# Antibody recognition of a Pantoea NIPSNAP domain-containing protein

The starting design is an antibody Fv that sits on a largely helical surface of a NIPSNAP domain-containing protein from Pantoea. Nothing here has been tested experimentally: the structures and all changes in binding are computed.

Target sequence: MTFRLDEHLHNRMDKMKQVRIYTLKDSQSAEIYFHKHWPRHRVSLPAFDIYVNDVYLGENCQVIATVTYQEGADIQAINQKYMSSEAFMSDMKGFDMSSILRVDEITIKETLF

Starting design: VH: QVQLQESGPGLVKPSETLSLTCTVSGFSISGYWWHWVRQAPGKGLEWLGVINTARKAFYNTPFTSRLTISVDTSKNQFSLKLSSVTAADTAVYYCARDDSGALDHWGQGTLVTVSS VL: EIVLTQSPDFQSVTPKEKVTITCRASQSVLDYLHWYQQKPDQSPKLLIKHASTLESGIPSRFSGSGSGTDFTLTINSLEAEDAATYYCQQDLRLPDTFGQGTKLEIK

A model of the two together, with the target as the first chain:
């Protein structure tokens, strides 16, 4: 019991986690991005070694995604590779990219529970 | 001139797999989303699912365990397989192109009858 | 999933009259609501996209309005060729859904 639990906690601590906060220009843009485009991202991202845990629609025109990367990942390079890909262009088809005002990227230093 | 054409067997036995292909001509399937919609005789339209050429697919909830949509870019085709069919799956099956969420081009439709 | 409820289910109409068909969504779909016409034994045809945008090649007697949960398709001067079944469809929230249809017949 204890040995297996320690291994699982250690393995999860080896992976890199990030909170991504997308601030949109208005609530309609946030709803569109959340409902229309995030399901597409979730299906596409595993091919880039990015794994979506959860996606939330926040109250202040925000879409909040929690993602996981492999240990030692170059997060900026991987996201740039995705954002320059045909998968990204297809995932964002029909969305006005100027609606995304800011992306806050918070790499998680430590998880308490 | 975008043209879509459904093809496949018109008669399928219960418990077997319904298999259809949509052939797209006059336009490349790359860069678009491609839908399957069906209509039981005398009934309304029912959305089945959608795919793109990166093989990203979404399925209507009742069909997630039975439905597979696939794409063959080299043949400019996408396909539908529906397993374990019953008489309730008897319908006209349409393929359609998604242009910004609206289905702007539809195939002629093909009737598939599920009967022993 | 989003339920789209059309009204009426059926309407018998006289040529040259104004016809109004409504579509109500169980939750907001913003303007991700589209209208289709289906004549007997034919495939559906897109009329209106994004609530109010007339598709190329569709007669100007057709118009759409609404946003959120309440939408209307209007035929301002009905022609005999407009006898058909009309469907609304939303594509904001997966899965995509269609209304149950509204059948128009000519008196």
């Amino acid at each position: 019991m204890t040995f297996r639990l320690d291994e699982h906690l250690h393995n999860r601590m080896d992976k890199m986690k990030q909170v991504r906060i997308y601030t949109l220009k208005d609530s309609q843009s946030a709803e569109i991005y959340f409902h229309k485009h995030w399901p597409r991202h979730r299906v596409s991202l595993p091919a880039f070694d990015i794994y979506v845990n959860d996606v939330y629609l926040g109250e202040n025109c925000q879409v909040i995604a929690t993602v996981t990367y492999q240990e030692g990942a170059d997060i900026q390079a991987i996201n740039q590779k995705y954002m320059s890909s045909e998968a990204f262009m297809s995932d964002m088809k029909g969305f006005d990219m100027s609606s995304i005002l800011r992306v806050d990227e918070i790499t998680i230093k430590e998880t308490l529970f | 001139q975008v043209q879509l054409q459904e093809s496949g067997p018109g008669l399928v036995k219960p418990s077997e797999t319904l298999s259809l292909t949509c052939t797209v001509s006059g336009f490349s399937i790359s860069g678009y989303w491609w839908h399957w919609v069906r209509q039981a005789p005398g009934k309304g339209l029912e959305w089945l699912g959608v795919i793109n050429t990166a093989r990203k697919a979404f399925y209507n909830t009742p069909f997630t365990s039975r439905l597979t949509i696939s794409v063959d870019t080299s043949k400019n085709q996408f396909s539908l397989k529906l397993s374990s069919v019953t008489a309730a799956d008897t319908a006209v099956y349409y393929c359609a192109r998604d242009d910004s969420g609206a289905l702007d081009h539809w195939g002629q439709g093909t009737l598939v009858t599920v009967s022993s | 999933e989003i339920v789209l409820t059309q009204s009426p289910d059926f309407q018998s109409v006289t040529p040259k009259e104004k016809v109004t068909i409504t579509c109500r969504a169980s939750q907001s779909v913003l303007d991700y609501l589209h209208w289709y016409q289906q004549k007997p034994d034919q495939s559906p045809k897109l009329l209106i996209k994004h609530a109010s945008t007339l598709e190329s090649g569709i007669p100007s007697r057709f118009s759409g309005s609404g946003s959120g949960t309440d939408f209307t398709l209007t035929i301002n001067s009905l022609e005999a060729e407009d006898a058909a079944t009309y469907y609304c469809q939303q594509d904001l929230r997966l899965p995509d859904t269609f209304g149950q249809g509204t059948k128009l017949e000519i008196k």

Heavy- and light-chain residues carry the prefixes H: and L:, and unprefixed residues belong to the target. Numbering is sequential along each chain.

The light chain covers the stretch from Q28 to P39, with L:D91 pairing with K36 and L:R93 hydrogen-bonding to H35. The heavy chain continues across R40, V43 and S44 through H:W33, H:K56 and H:F58, while H:N52 and the H:G31 backbone hydrogen-bond to S90 and K93, respectively.

## 1. D to N at position L:91

In CDR-L3, L:D91 holds K36 through a salt bridge and a backbone hydrogen bond. Predicted binding strength for the asparagine variant seems level with the starting design, which remains the running best. The neutral residue keeps only the backbone bond, suggesting that the charge pair contributes little.

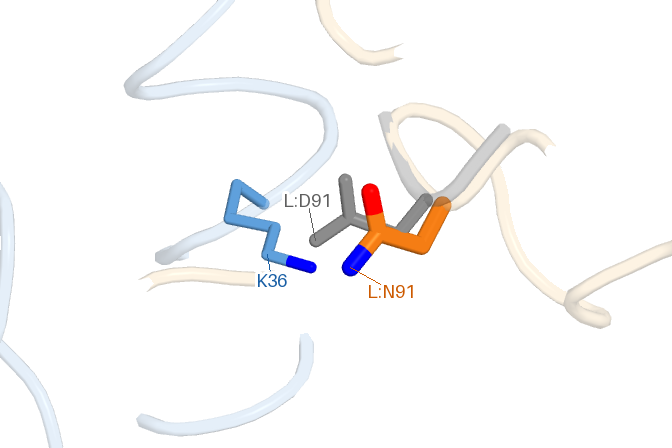
D to N at position L:91 beside K36, with the old side chain gray, the new one orange and the target's residues blue. Each close-up shows one of several predicted models, with close polar atoms joined by dashes; some don't hold up in repeat predictions, and the text doesn't count them.

## 2. L to M at positions L:30 and L:94

L:L30 in CDR-L1 rests against Q28, E31 and I32, and L:L94 in CDR-L3 against P39. Modelled binding after both become methionine is much weaker. Neither new side chain can be placed reliably. Branched leucine may fit better than flexible methionine, but the two effects cannot be separated.

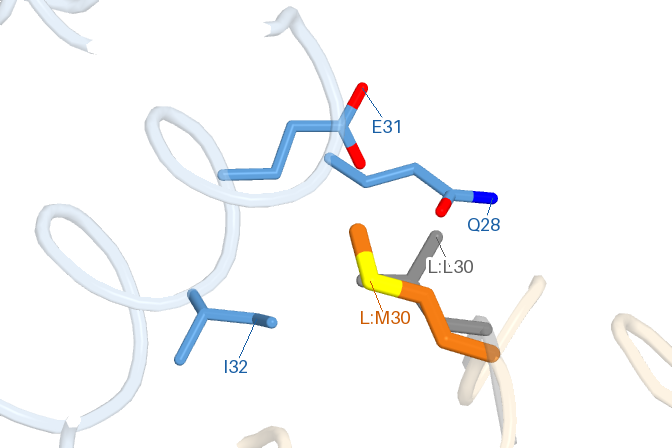
L to M at position L:30, with Q28, E31 and I32.

## 3. N to T at position H:52 and K to V at position H:56

In CDR-H2, H:N52 hydrogen-bonds to S90, and H:K56 lies across V43 and S44. Against the running best, the double variant ties on predicted affinity and is not kept. Threonine only grazes S90, and valine reaches V43 alone. The mutations may each matter little, or they may offset one another.

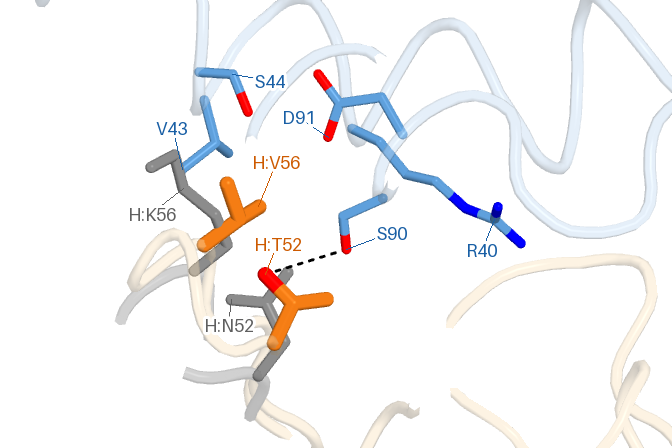
N to T at position H:52 and K to V at position H:56, near V43, S44 and S90.

## 4. R to K at position L:93

L:R93 in CDR-L3 both leans on H35 and hydrogen-bonds to it. Computed binding strength for the lysine variant seems far lower than for the running best. Its placement is uncertain. Since the positive charge is preserved, arginine's reach or flat guanidinium group probably matters.

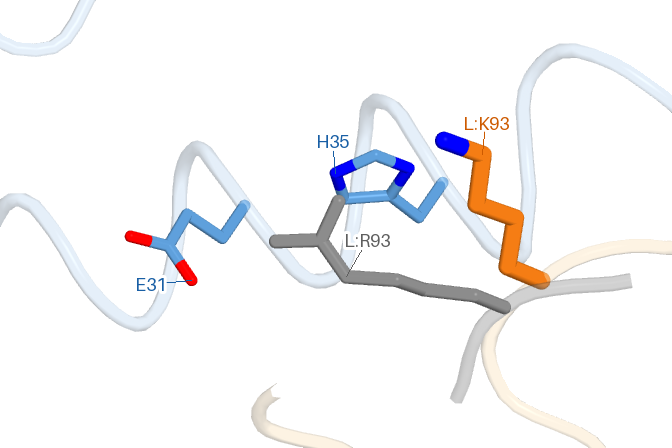
R to K at position L:93, with E31 and H35.

## 5. L to K at position L:94

L:L94 covers the ring of P39. Binding after the mutation to lysine is predicted to be much weaker. No dependable geometry emerges, but a charged amine is plausibly a poor partner for this nonpolar surface.

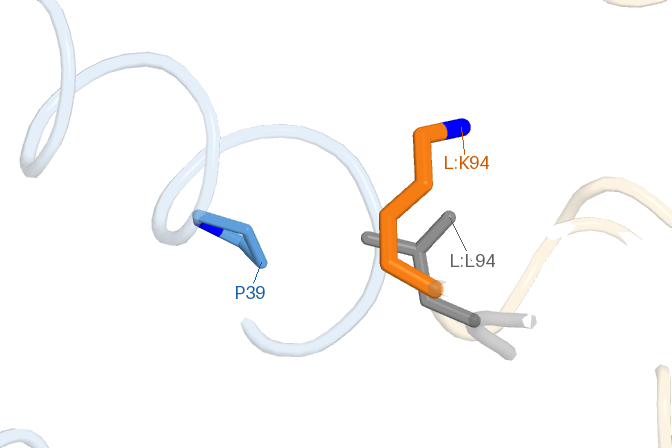
L to K at position L:94, with P39.

## 6. K to I at position H:56

H:K56 contacts V43 and S44 without forming a salt bridge. Against the running best, the isoleucine variant wins on predicted affinity by a wide margin and is carried forward. It touches the same residues, so the gain probably comes from giving V43 a hydrophobic neighbor and removing an unpaired charge.

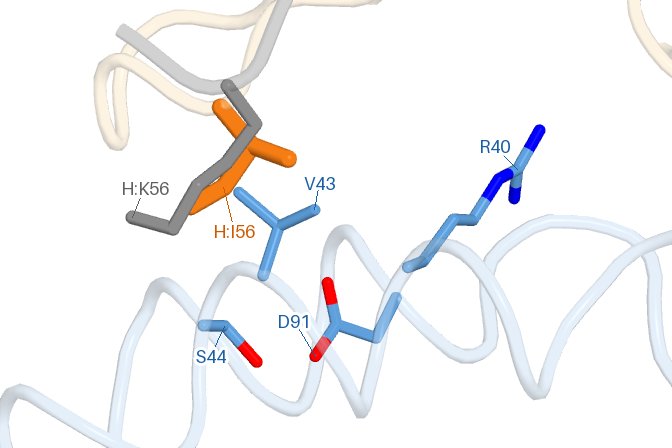
K to I at position H:56, with R40, V43 and S44.

## 7. F to Y at position H:58

H:F58 in CDR-H2 spans P39, R40 and V43. Modelled binding strength for the tyrosine variant seems far lower than for the running best. The ring retains only V43, while H:Y32 leaves K93 and L:Y32 meets K36. The added hydroxyl may be hard to accommodate, displacing the ring.

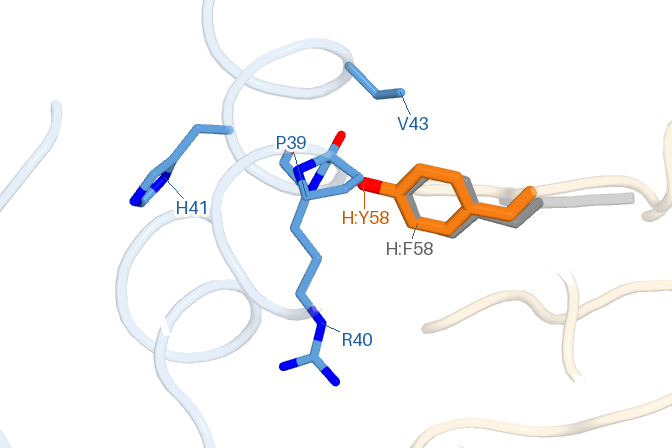
F to Y at position H:58, with P39, R40 and V43.

## 8. D to S at position L:91

L:D91 engages K36 through both side chain and backbone. Expected binding after the mutation to serine is about the same, and aspartate stays. The backbone hydrogen bond survives, and the salt bridge again appears dispensable.

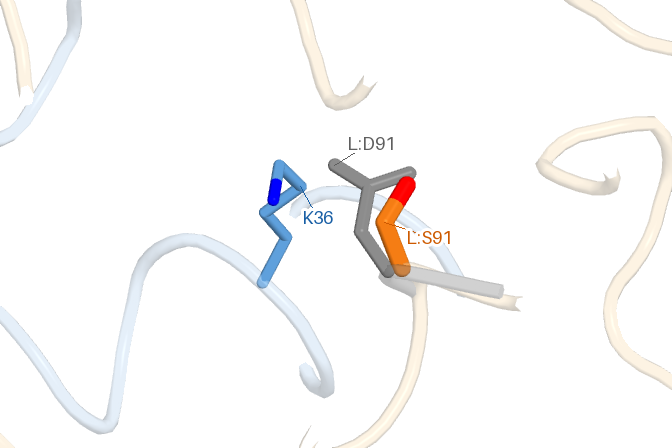
D to S at position L:91, with K36.

## 9. F to L at position H:58

The H:F58 ring lies against P39, R40 and V43. The leucine variant wins on computed affinity and becomes the running best. Leucine only brushes those residues, H:Y32 loses K93, and H:W33 loses its hydrogen bond to the S90 backbone. The contacts do not explain the gain, although a smaller side chain might relieve crowding.

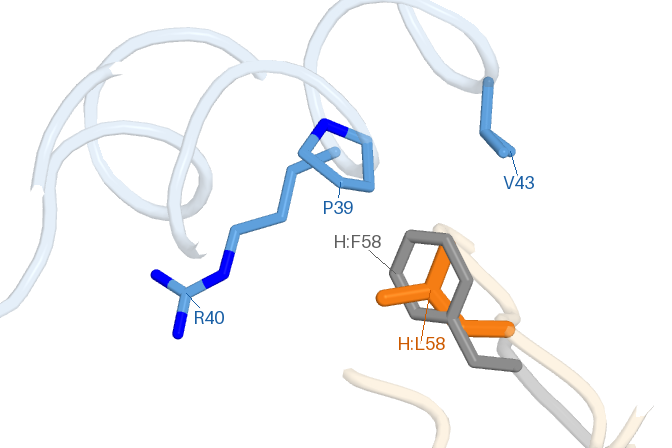
F to L at position H:58, with P39, R40 and V43.

## 10. I to F at position H:56 and G to D at position H:101

H:I56 touches V43 and S44, whereas H:G101 in CDR-H3 has no persistent partner. Predicted binding strength for this design seems higher than for the running best, and both mutations are kept.

Phenylalanine extends the contact to A47 and A87, and aspartate settles against K36 in a salt bridge. H:W33 regains its bond to the S90 backbone, while H:N52 now touches S90 without hydrogen bonding. Broader nonpolar coverage, the new charge pair or both could be responsible.

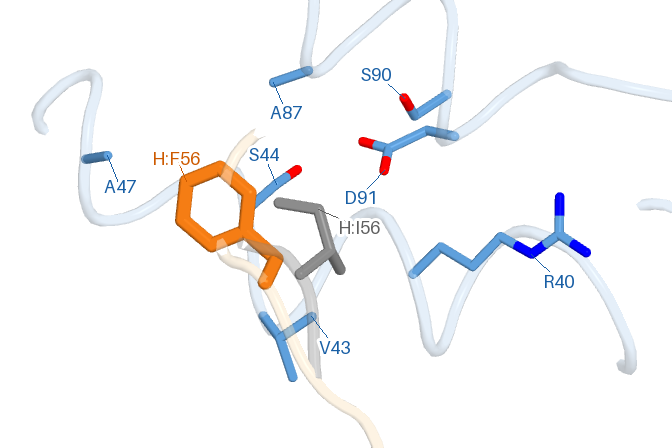
I to F at position H:56, with V43, S44, A47 and A87.

## 11. T to M at position H:53 and R to Y at position L:93

H:T53 in CDR-H2 hydrogen-bonds to E86, as L:R93 does to H35. Modelled binding after the two mutations is weaker. Tyrosine preserves both the packing and the bond with H35, but methionine merely rests on E86, and H:A54 loses touch with that glutamate. The missing E86 bond is a plausible cause, though the loss of arginine may also count.

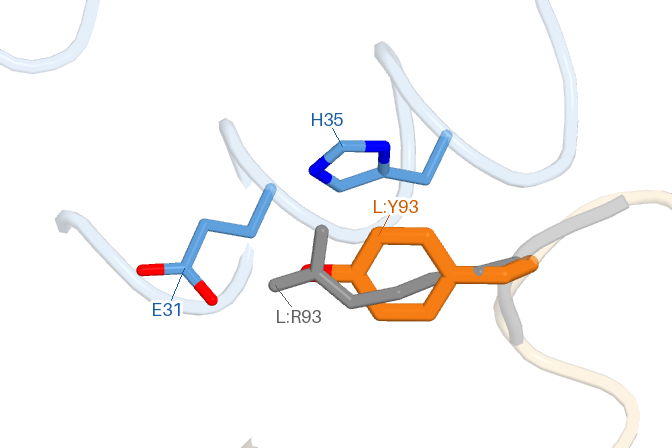
R to Y at position L:93, with E31 and H35.

## 12. F to K at position H:56

H:F56 covers V43, S44, A47 and A87. Against the running best, the variant restoring lysine loses heavily on predicted affinity. Lysine keeps only V43, and its neighbors rearrange, gaining hydrogen bonds to S44 and S90 but losing the one from H:T53 to E86. The result supports a preference for a hydrophobic residue on this patch.

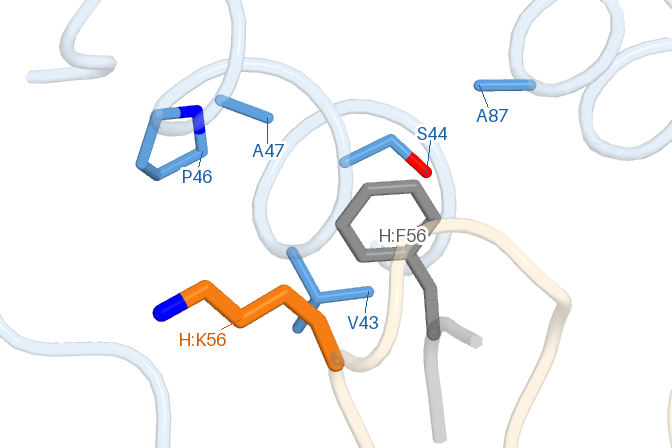
F to K at position H:56, with V43, S44, A47 and A87.

## 13. D to G at position L:91

L:D91 now shares K36 with H:D101, and glycine removes its side chain altogether. Computed binding strength seems level with the running best, which is unchanged. The backbone bond persists and appears to be the interaction that matters here.

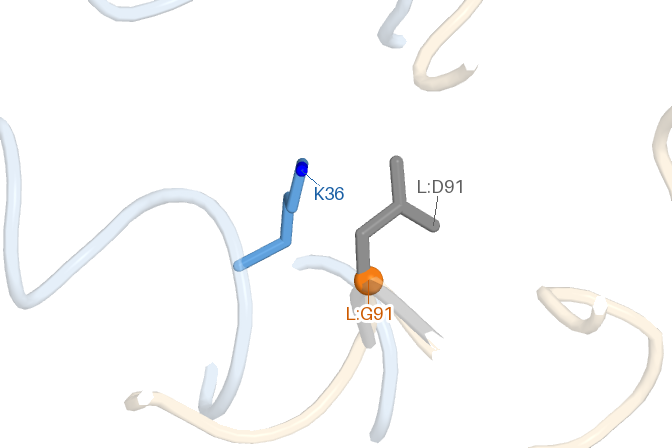
D to G at position L:91, with K36.

## 14. F to W at position H:56

H:F56 bridges from V43, S44 and A47 to A87. Binding after the mutation to tryptophan is expected to be much weaker. The new ring misses A87, and H:D101 no longer fits closely against K36, although H:N52 gains a bond to S90. The indole is probably too bulky for the site.

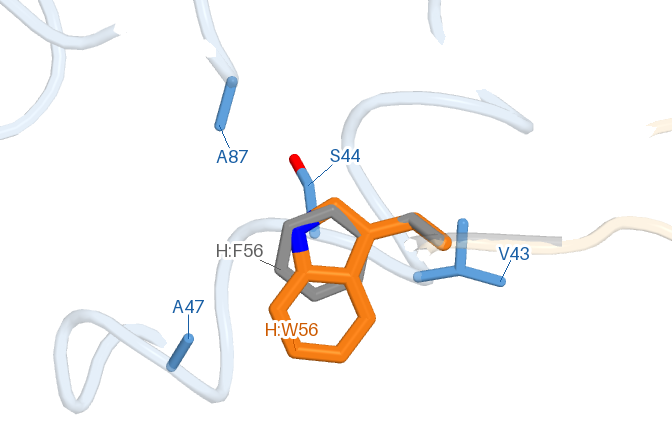
F to W at position H:56, with V43, S44, A47 and A87.

## 15. L to Y at position L:92 and L to F at position L:94

In CDR-L3, L:L92 sits against I32 and H35, while L:L94 now only skims P39. Against the running best, this doubly aromatic variant loses on modelled affinity. Tyrosine adds E31, phenylalanine meets P39 more fully and H:L58 reaches R40, but H:D101 loses its packing with K36. Either ring, or both, may shift how the antibody sits.

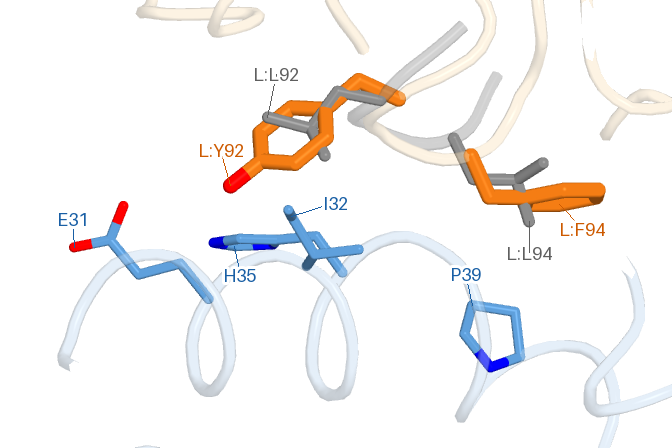
L to Y at position L:92 and L to F at position L:94, with E31, I32, H35 and P39.

## 16. L to Q at position H:58

In the running best, H:L58 contacts P39 and V43. Predicted binding strength for the glutamine variant seems level with that design, so leucine stays. Glutamine lightly touches P39 and R40, and H:D101 sits less closely against K36. Modest size seems more important at H:58 than hydrophobicity.

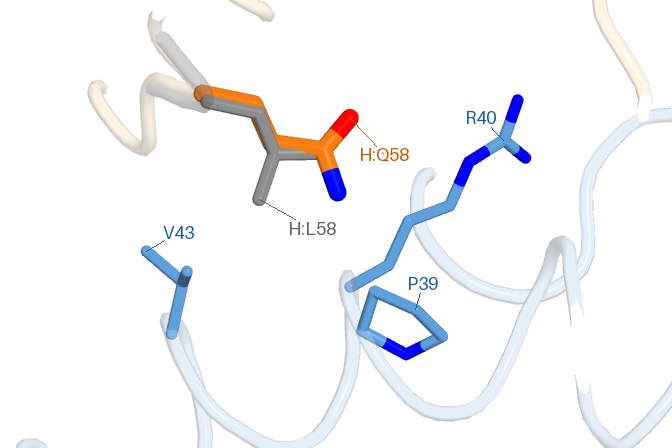
L to Q at position H:58, with P39, R40 and V43.

## 17. N to T at position H:52

H:N52 rests against S90. Computed binding after the mutation to threonine is weaker. Threonine hydrogen-bonds to S90, but H:T53 switches from E86 to S90, H:W33 loses its bond to the S90 backbone, and H:D101 loses packing with K36. These disturbances apparently outweigh the new contacts, which include H:W33 with K93 and H:L58 with R40.

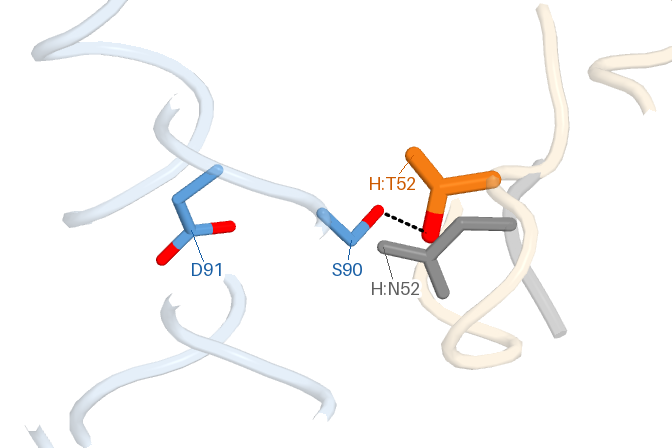
N to T at position H:52, with target residues S90 and D91.

## 18. T to N at position H:53 and D to H at position L:91

H:T53 hydrogen-bonds to E86, and L:D91 pairs with K36. Against the running best, this design loses on predicted affinity. Asparagine keeps the E86 bond, and histidine keeps the backbone bond while replacing the salt bridge with a hydrogen bond. Despite added contacts at S90 and K36, H:A54 parts from E86 and A87. That may explain the decline, but neither mutation is isolated.

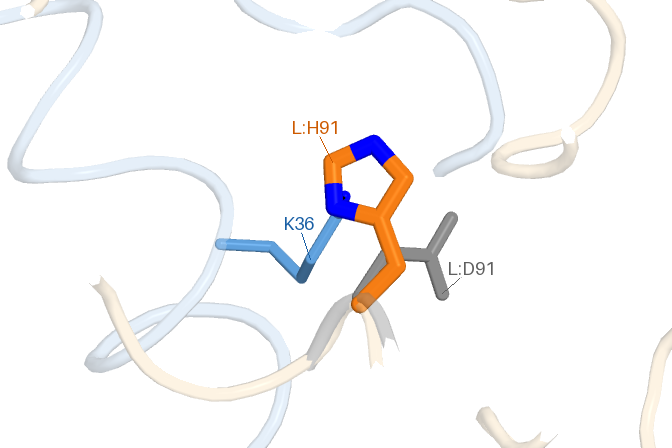
D to H at position L:91, with K36.

## The final design and the target's preferences

Design 10 is the best overall and is predicted to bind far more strongly than the start, with a confidently modelled interface. It carries K to F at position H:56, F to L at position H:58 and G to D at position H:101.

Final design: VH: QVQLQESGPGLVKPSETLSLTCTVSGFSISGYWWHWVRQAPGKGLEWLGVINTARFALYNTPFTSRLTISVDTSKNQFSLKLSSVTAADTAVYYCARDDSDALDHWGQGTLVTVSS VL: EIVLTQSPDFQSVTPKEKVTITCRASQSVLDYLHWYQQKPDQSPKLLIKHASTLESGIPSRFSGSGSGTDFTLTINSLEAEDAATYYCQQDLRLPDTFGQGTKLEIK

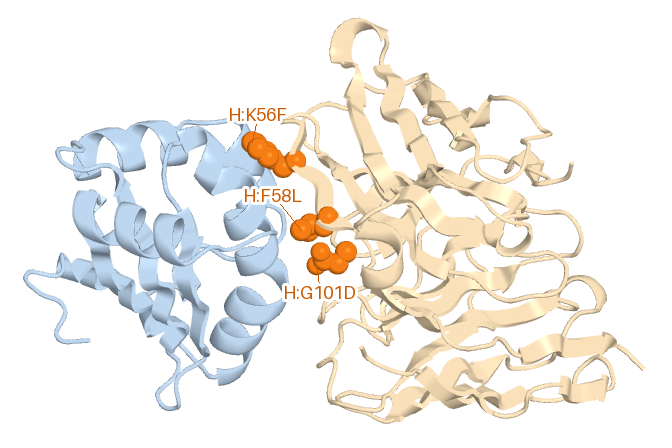
The final complex, with the target pale blue, the binder pale orange and side chains that differ from the start as orange spheres.

The predictions most clearly favor a hydrophobic residue at H:56, facing V43 and S44: isoleucine or phenylalanine, but neither charged lysine nor bulky tryptophan. At H:58 they prefer leucine or glutamine to an aromatic ring, especially tyrosine. Aspartate at H:101 complements K36, although its separate contribution is unknown. They also favor retaining the network around E86, A87 and S90, formed by H:W33, H:N52, H:T53 and H:A54.

On the light chain, the predictions favor arginine at L:93 against H35 and leucines at L:30, L:92 and L:94, though the evidence for L:30 and L:92 comes only from paired mutations. Position L:91 tolerates aspartate, asparagine, serine or glycine, all of which keep the backbone bond to K36. The mutations to avoid are lysine at L:93 or L:94, and the paired replacement of these leucines with methionines or aromatic rings.